The target is serine/threonine-protein phosphatase 1 from Planctomycetia, possibly a single domain of it.

Target sequence: MSLTRTIAIGDIHGCYTALDTLLAAIELGPEDRFVVLGDIVDRGPGSCAVIERLMQLRDECELLPILGNHEQMLLDAVDSKIALQDWLSFGGAETLDSYGKGAGLSVLPQEHVDYLRTWPDYHETPSHFFAHGNYLANVKLAEQPWQWLRWESLRDLLPLMHVSGKTAVLGHTSNKQGEILNLGYLVCIDTYCHGGGWLTALEPETGKIWQTNKRGDVREGLLPPPQAAWR

Starting binder sequence: MSEEELSSSQERAIFHPLFRAKDTVQDEYDELEDDDDDDDDELEELEEELELIQKKKIKVYKLYFEVRGITFDESEIRRFRR

Backbone model:
């Protein structure tokens, strides 16, 4: 029997207060695996602080980050002026501002860029897999195209159960009402923290959830019951 | 491997405009939906535009994945219910 608690967290988007409050509520310890589903930067004001907190967290638990589309845009911006202009319009200006005084990419520490470059596309456990946004049901996880992993919205392209038979735990497709999507075979925990909703953490094995918001409010609960796949 | 694989930069140049177009129209739709009863015709036009963007994405995916030998089965995909 595994003694390890696995907890996944949805899109942080620079919401440092929500993250800090959530980590305290979870009471993370050295035996825990903490899966970060990507999109930790952009839109919210605290992207620098979030990156630094995750870098510290590597010494406090088993941290398993996943690259989101906003990290991809940041990394592309480092190498291309066209990508920089694009990224700034999608919330990258807020990320640069979070580093304080200065302008342009020079505010980004190389250590932060190098860290984000190490982030993988997915993680697996025996019963679940974790990815940023979406997947092709008939394709092995290692062969998934980046367009699905990081960009395709569940609102546009809702997959069937993955061929592995594992339950997907995803972010990316924010629910502007702050509600968790649970289809049984798929759970999406992007609950719109940066826009006034909640930052959600889920322990998939138990269905336990913790939620915080930008004001530092805390609530706990259980994953809502599954909806029918065809609703 | 195909003889002419696209670079990561070239792949993003194909798909990012489609993702941006979808996000832009979706944001406009969401703002109008929250606003006012007189917007029904505008919401319908935006829904039609979202459908056109989706159809274009699917066509591009079919060509892209055929060239790369990745199976793309539309029957495994459903629109998310709102």

Every structure and binding effect described here is a computed prediction, and nothing has been measured.

What happens with K to L at position 22 and K to A at position 56 of the binder? K22, in the first helix, forms a salt bridge with target D156, while K56, in the second, has no stable contact. The candidate ranks about level with the reference, meaning the best design so far, so the starting design stays. L22 only grazes D156 and A56 makes no lasting contact, which suggests the salt bridge is dispensable.

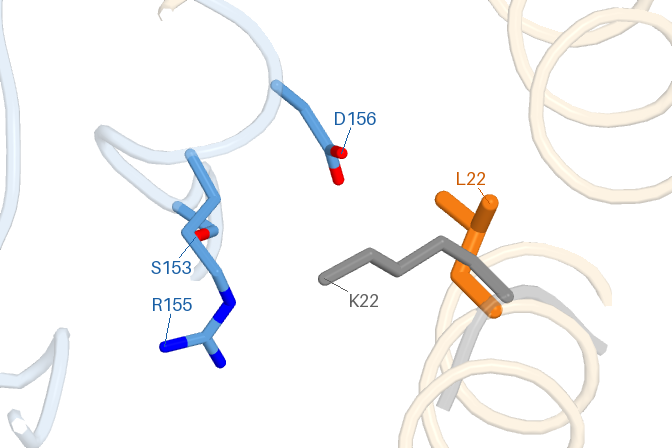
K to L at position 22 near target R155 and D156, with the old side chain gray, the new one orange and target residues blue. Only one of the repeated predictions is pictured each time, with dashes for its possible hydrogen bonds; the text goes by what most predictions agree on, which may be fewer bonds.

How does the binder fare with Y to K at position 61 and R to K at position 81? Y61, in the second helix, lies against target Q147, W148 and E152 and hydrogen-bonds to E152. Loop residue R81 just brushes target W230. The candidate ranks far lower and is dropped. No reliable bound arrangement emerges. Losing the well-embedded ring is the likelier cause, although the swaps are not separated.

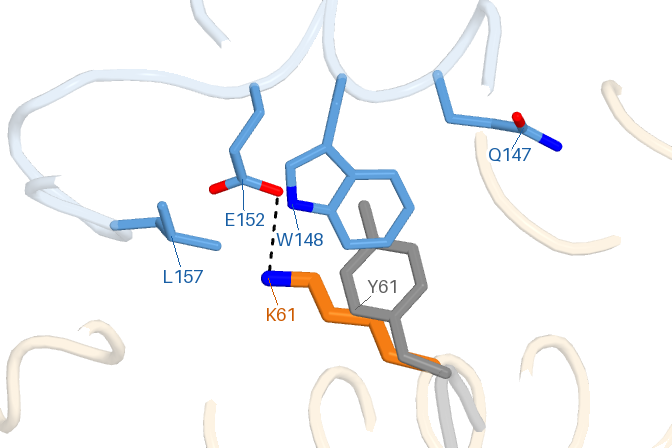
Y to K at position 61, with target Q147, W148 and E152.

What does K to N at position 22 do? It again removes the lysine that pairs with target D156. The swap is predicted to be harmless, and the reference stands. N22 hydrogen-bonds to D156 instead. Together with the leucine result, this suggests that the position needs no positive charge.

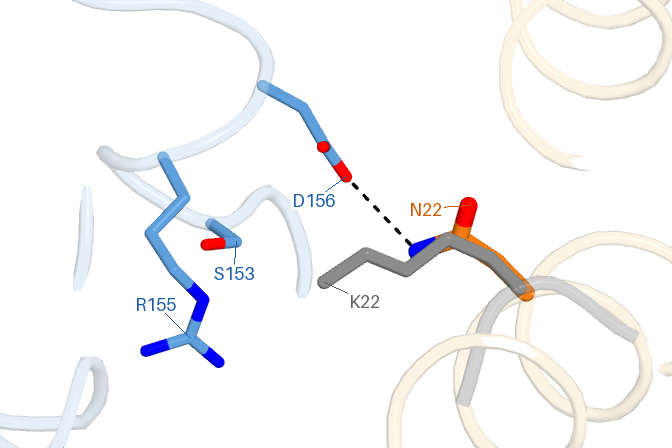
K to N at position 22, beside target R155 and D156.

What follows from I to L at position 77 and R to K at position 78? In the binder's loop, I77 touches target L157, while R78 rests on target W230 and shares a backbone hydrogen bond with target L158. Predicted binding is essentially unchanged, and neither swap is kept. L77 meets target W148 instead, and K78 has no consistent partner. The loop's original contacts seem to count for little in this arrangement.

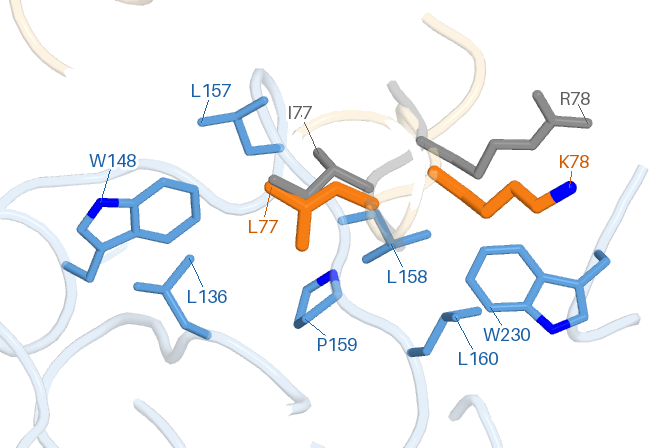
I to L at position 77 and R to K at position 78, with target W148, L157, L158 and W230.

What about F to N at position 19 with F to V at position 72? F19, in the first helix, sits among target W146, Q147, W151 and E152, and loop residue F72 lies against target L136 and W148. The candidate comes out far behind in the prediction and is discarded. Its placement on the target is too uncertain to read contacts from. Removing both rings probably strips away much of the nonpolar fit, but neither swap can be blamed alone.

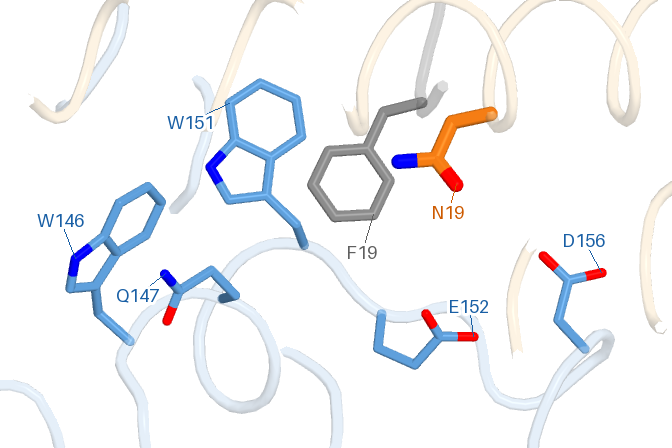
F to N at position 19, among target W146, Q147, W151 and E152.

What is the effect of Y to W at position 61 and F to Y at position 80? Y61 meets target Q147, W148 and E152. F80, in the loop, touches target R155 and L158 and makes a backbone hydrogen bond with R155. The candidate ranks about the same, leaving the reference in place. W61 keeps the contacts with Q147 and W148 and the hydrogen bond to E152, and Y80 still holds R155. Tryptophan, another aromatic hydrogen-bond donor, appears able to do the tyrosine's job.

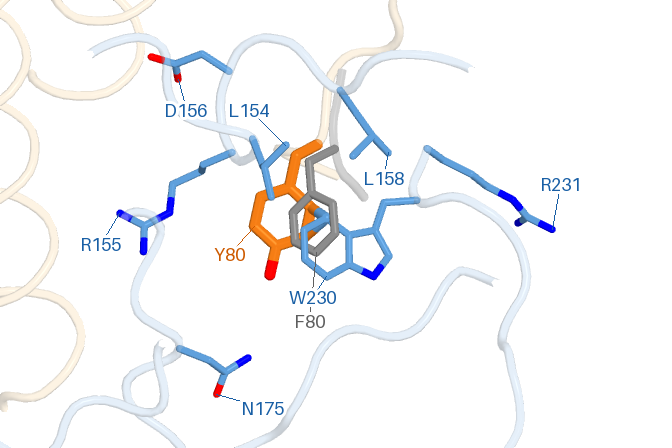
F to Y at position 80, near target R155, L158 and W230.

How do F to Y at position 15 and R to K at position 81 play out? F15, in the first helix, lies on target W146 and Q147, and R81 skims target W230. The pair is predicted to weaken binding and is not kept. Y15 retains both contacts and adds a hydrogen bond to Q147, while K81 has no stable partner. However, binder F19 loses W146 and Q147. The hydroxyl may disturb the neighboring fit, though a cost from K81 cannot be excluded.

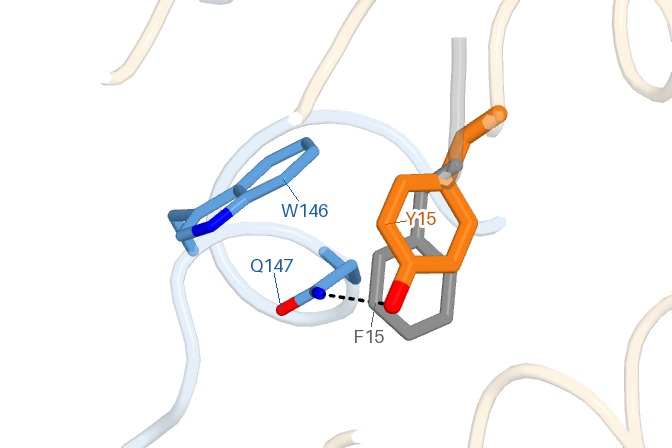
F to Y at position 15, beside target W146 and Q147.

What comes of F to L at both positions 19 and 80? F19 spans target W146, Q147, W151 and E152, and F80 touches target R155 and L158. The modelled interface deteriorates, so the reference stays. L19 reaches the tryptophans but not Q147 or E152. L80 keeps its backbone bond to R155 and now meets target W230. Leucine may be too small to fill the site at 19, although both swaps could contribute.

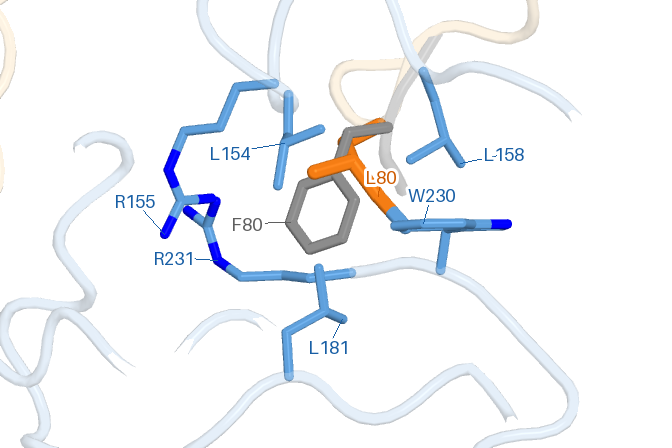
F to L at position 80, with target R155, L158 and W230.

What does F to Y at position 80 do by itself? The phenylalanine lies against target R155 and L158. The swap is predicted to be harmless and is not adopted. Y80 contacts target L154, R155 and W230 and preserves the backbone bond to R155. The ring seems able to trade partners at little cost.

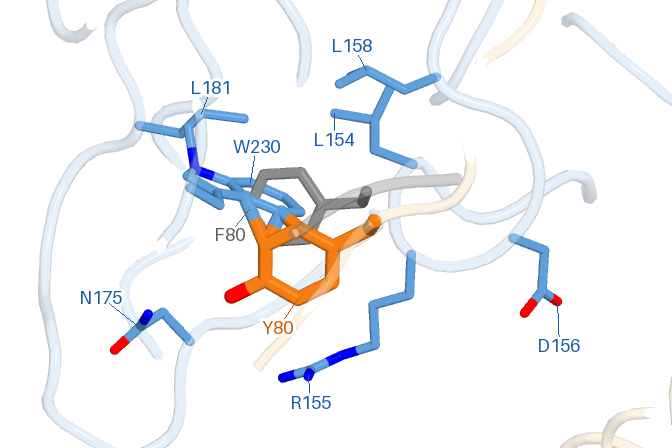
F to Y at position 80, among target L154, R155, L158 and W230.

How does E to D at position 76 compare? This binder loop residue touches target N138 and L160, with a backbone hydrogen bond to L160. The ranking hardly moves, and the glutamate stays. The shorter aspartate gives up L160 but hydrogen-bonds to N138, which may roughly balance the loss.

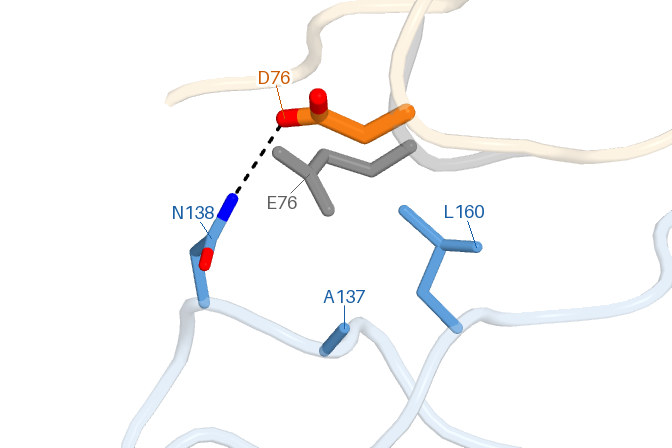
E to D at position 76, near target N138 and L160.

What happens when E to R at position 11 accompanies Y to K at position 61? E11, in the first helix, rests against target W146 and hydrogen-bonds to it, while Y61 sits by target Q147, W148 and E152. The pair is predicted to be very harmful and is dropped. The model finds no dependable placement for the binder. Both candidates carrying K61 fall far behind, whereas the one with W61 holds level. That points to a need for a ring here, and leaves the effect of R11 unknown.

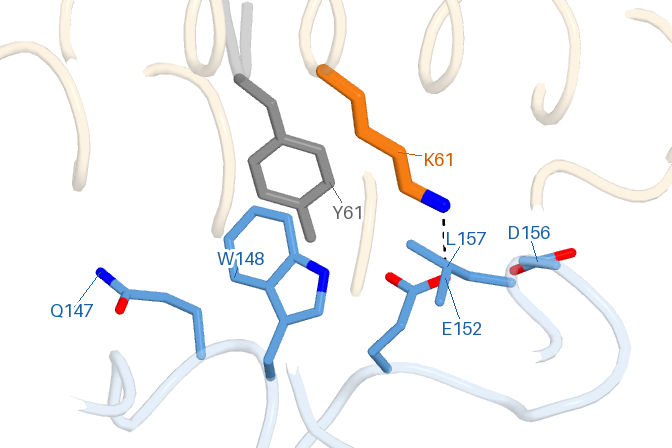
Y to K at position 61, beside target Q147, W148, E152 and D156.

What results from F to L at position 72 and F to D at position 80? In the loop, F72 contacts target L136 and W148, and F80 contacts target R155 and L158. The candidate comes out about even in the prediction, and the reference is unchanged. L72 keeps only L136, and D80 makes no lasting contact. Neither ring seems essential, which casts more suspicion on position 19 in the earlier pairs.

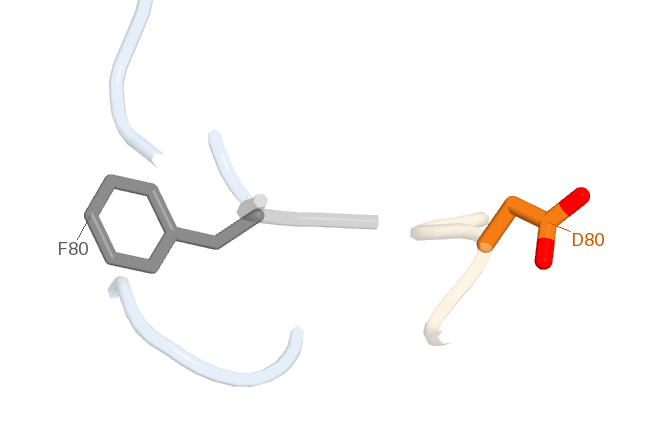
F to D at position 80, with the old binder overlaid on the new pose and no target residue near enough to draw.

How do H to L at position 16 and I to M at position 70 affect the binder? H16, in the first helix, lies against target W146 and W151, and loop residue I70 lightly touches target L136 and V139. The modelled interface improves, and the candidate becomes the reference with both swaps. L16 meets the same tryptophans, while M70 only grazes V139. A nonpolar leucine plausibly suits those rings better than a polar histidine, but the gain belongs to the pair.

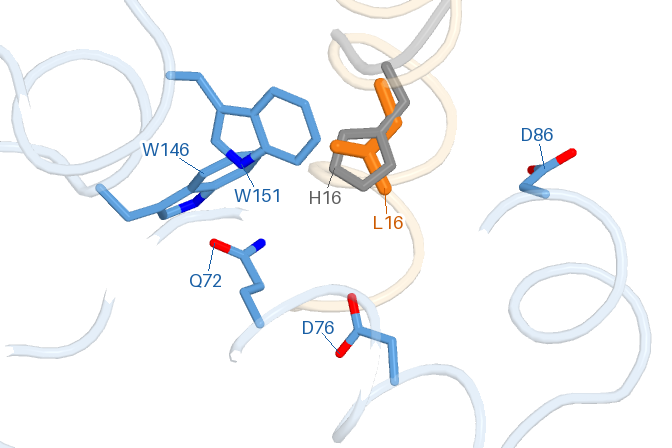
H to L at position 16, beside target W146 and W151.

What about Q to Y at position 26? This glutamine in the first helix has no regular contact with the target. The swap is predicted to strengthen binding and joins the reference. Y26 lies against target R155 and D156 and hydrogen-bonds to D156, and binder D30 gains a salt bridge with R155. Tyrosine likely fits because its ring can cover the arginine while its hydroxyl offers a polar partner.

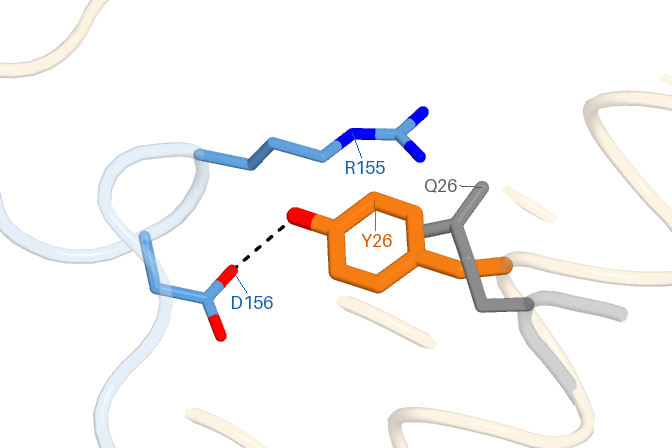
Q to Y at position 26, with target R155 and D156.

Where do F to M at position 65 and F to Y at position 80 leave the design? F65, in the second helix, touches target L136, P145 and W148, while F80 now only brushes target R155. The candidate ranks level with the reference and is set aside. M65 keeps just L136, and Y80 meets target L158 and L181. Position 65 may tolerate a flexible nonpolar side chain, or the new contacts at 80 may offset a loss.

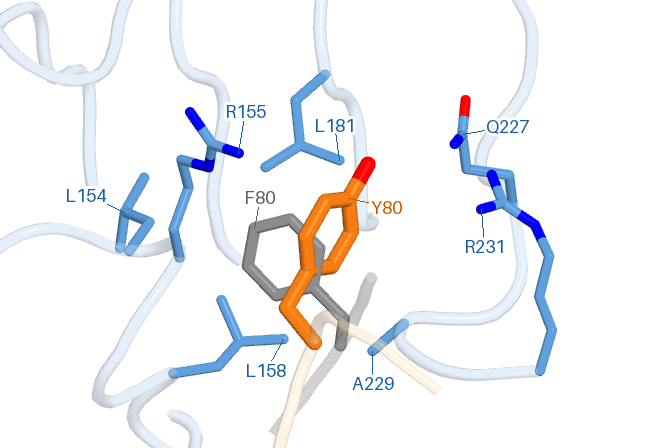
F to Y at position 80, near target R155, L158 and L181.

What follows from R to M at position 20 and K to D at position 55? R20, in the first helix, touches target D86 and F90, and K55, in the second, has no stable contact. The candidate comes out ahead in the prediction, and both swaps enter the reference. M20 keeps D86 and F90 and also reaches target M73 and W151, while D55 stays out of contact. Methionine probably suits this largely nonpolar patch, though the charge reversal at 55 could also contribute.

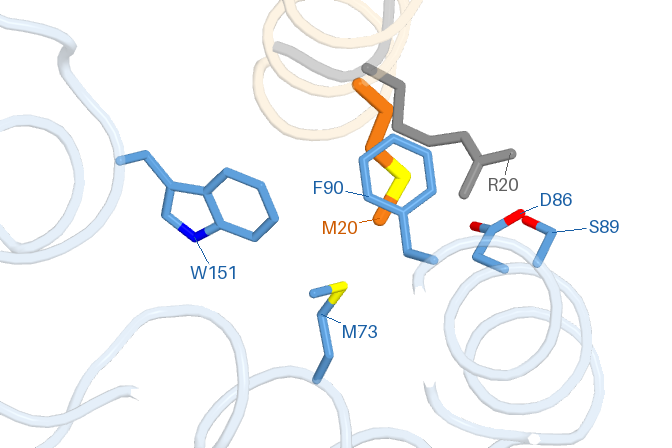
R to M at position 20, among target M73, D86, F90 and W151.

What does R to K at position 78 do in this reference? R78 now lies along target R155, D156, L158 and W230, and hydrogen-bonds to the backbone of L154, D156 and W230. The swap is predicted to be harmful, so arginine stays. K78 retains R155 and D156 but loses L154, L158 and W230. Lysine lacks arginine's broad hydrogen-bonding tip, which probably matters more now than in the earlier, level candidate, when R78 was less engaged.

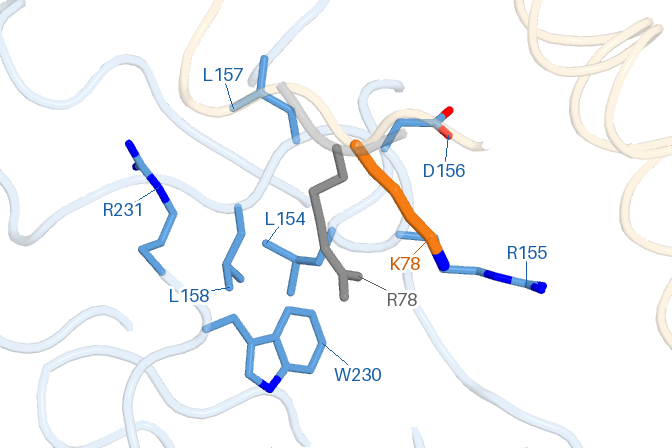
R to K at position 78, with target L154, R155, D156, L158 and W230.

How does Q to Y at position 54 turn out? Q54, in the second helix, touches target D156 and hydrogen-bonds to its backbone. The candidate ranks lower and is not kept. Y54 contacts target D156 and L157 but lacks that hydrogen bond, and binder K22 and Y26 lose their salt bridge and close fit, respectively, with D156. The bulky ring may crowd an already busy site.

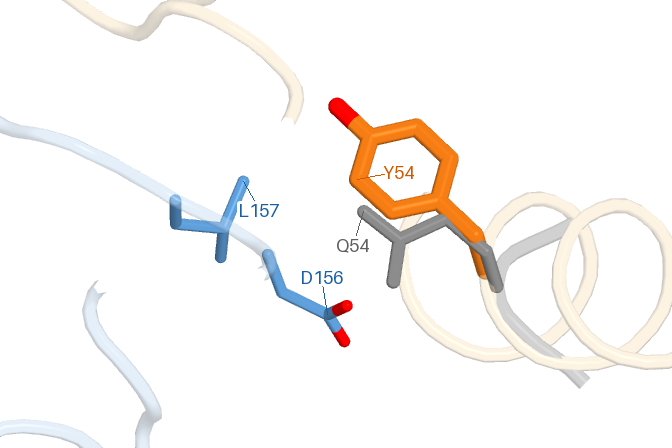
Q to Y at position 54, beside target D156 and L157.

The best design overall carries H to L at position 16, R to M at position 20, Q to Y at position 26, K to D at position 55 and I to M at position 70. It ranks far higher than the start, and its interface is predicted with confidence.

Final binder sequence: MSEEELSSSQERAIFLPLFMAKDTVYDEYDELEDDDDDDDDELEELEEELELIQDKKIKVYKLYFEVRGMTFDESEIRRFRR

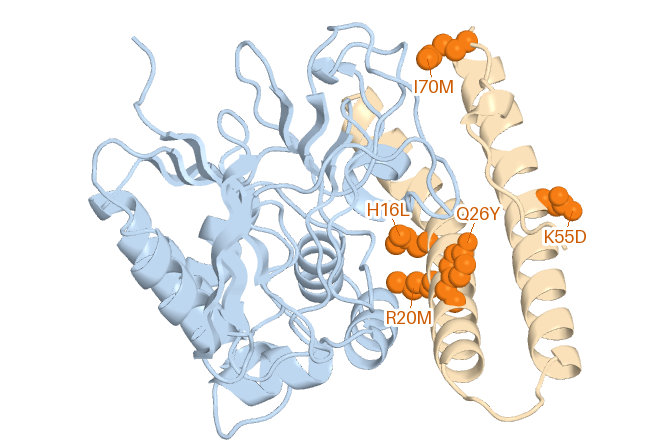
The final complex, with the target pale blue, the binder pale orange and side chains that differ from the start shown as orange spheres.

The predictions favor a binder that covers the target's exposed tryptophans with nonpolar side chains. Binder F15, L16 and F19 do this around target W146 and W151, and M20 extends the cover to target M73 and F90. Position 61 appears to need an aromatic hydrogen-bond donor beside target W148 and E152. Much of this evidence comes from paired swaps.

Around target R155 and D156, single swaps favor tyrosine at binder position 26, glutamine at 54 and, once the loop engages there, arginine at 78. Binder D27 and D30 add modelled salt bridges with target K176, though neither is varied. Positions 22 and 80 accept several kinds of side chain. The predictions argue against lysine at 61, a smaller or polar residue at 19 and a bulky ring at 54, and, less certainly, against tyrosine at 15 or lysine at 81.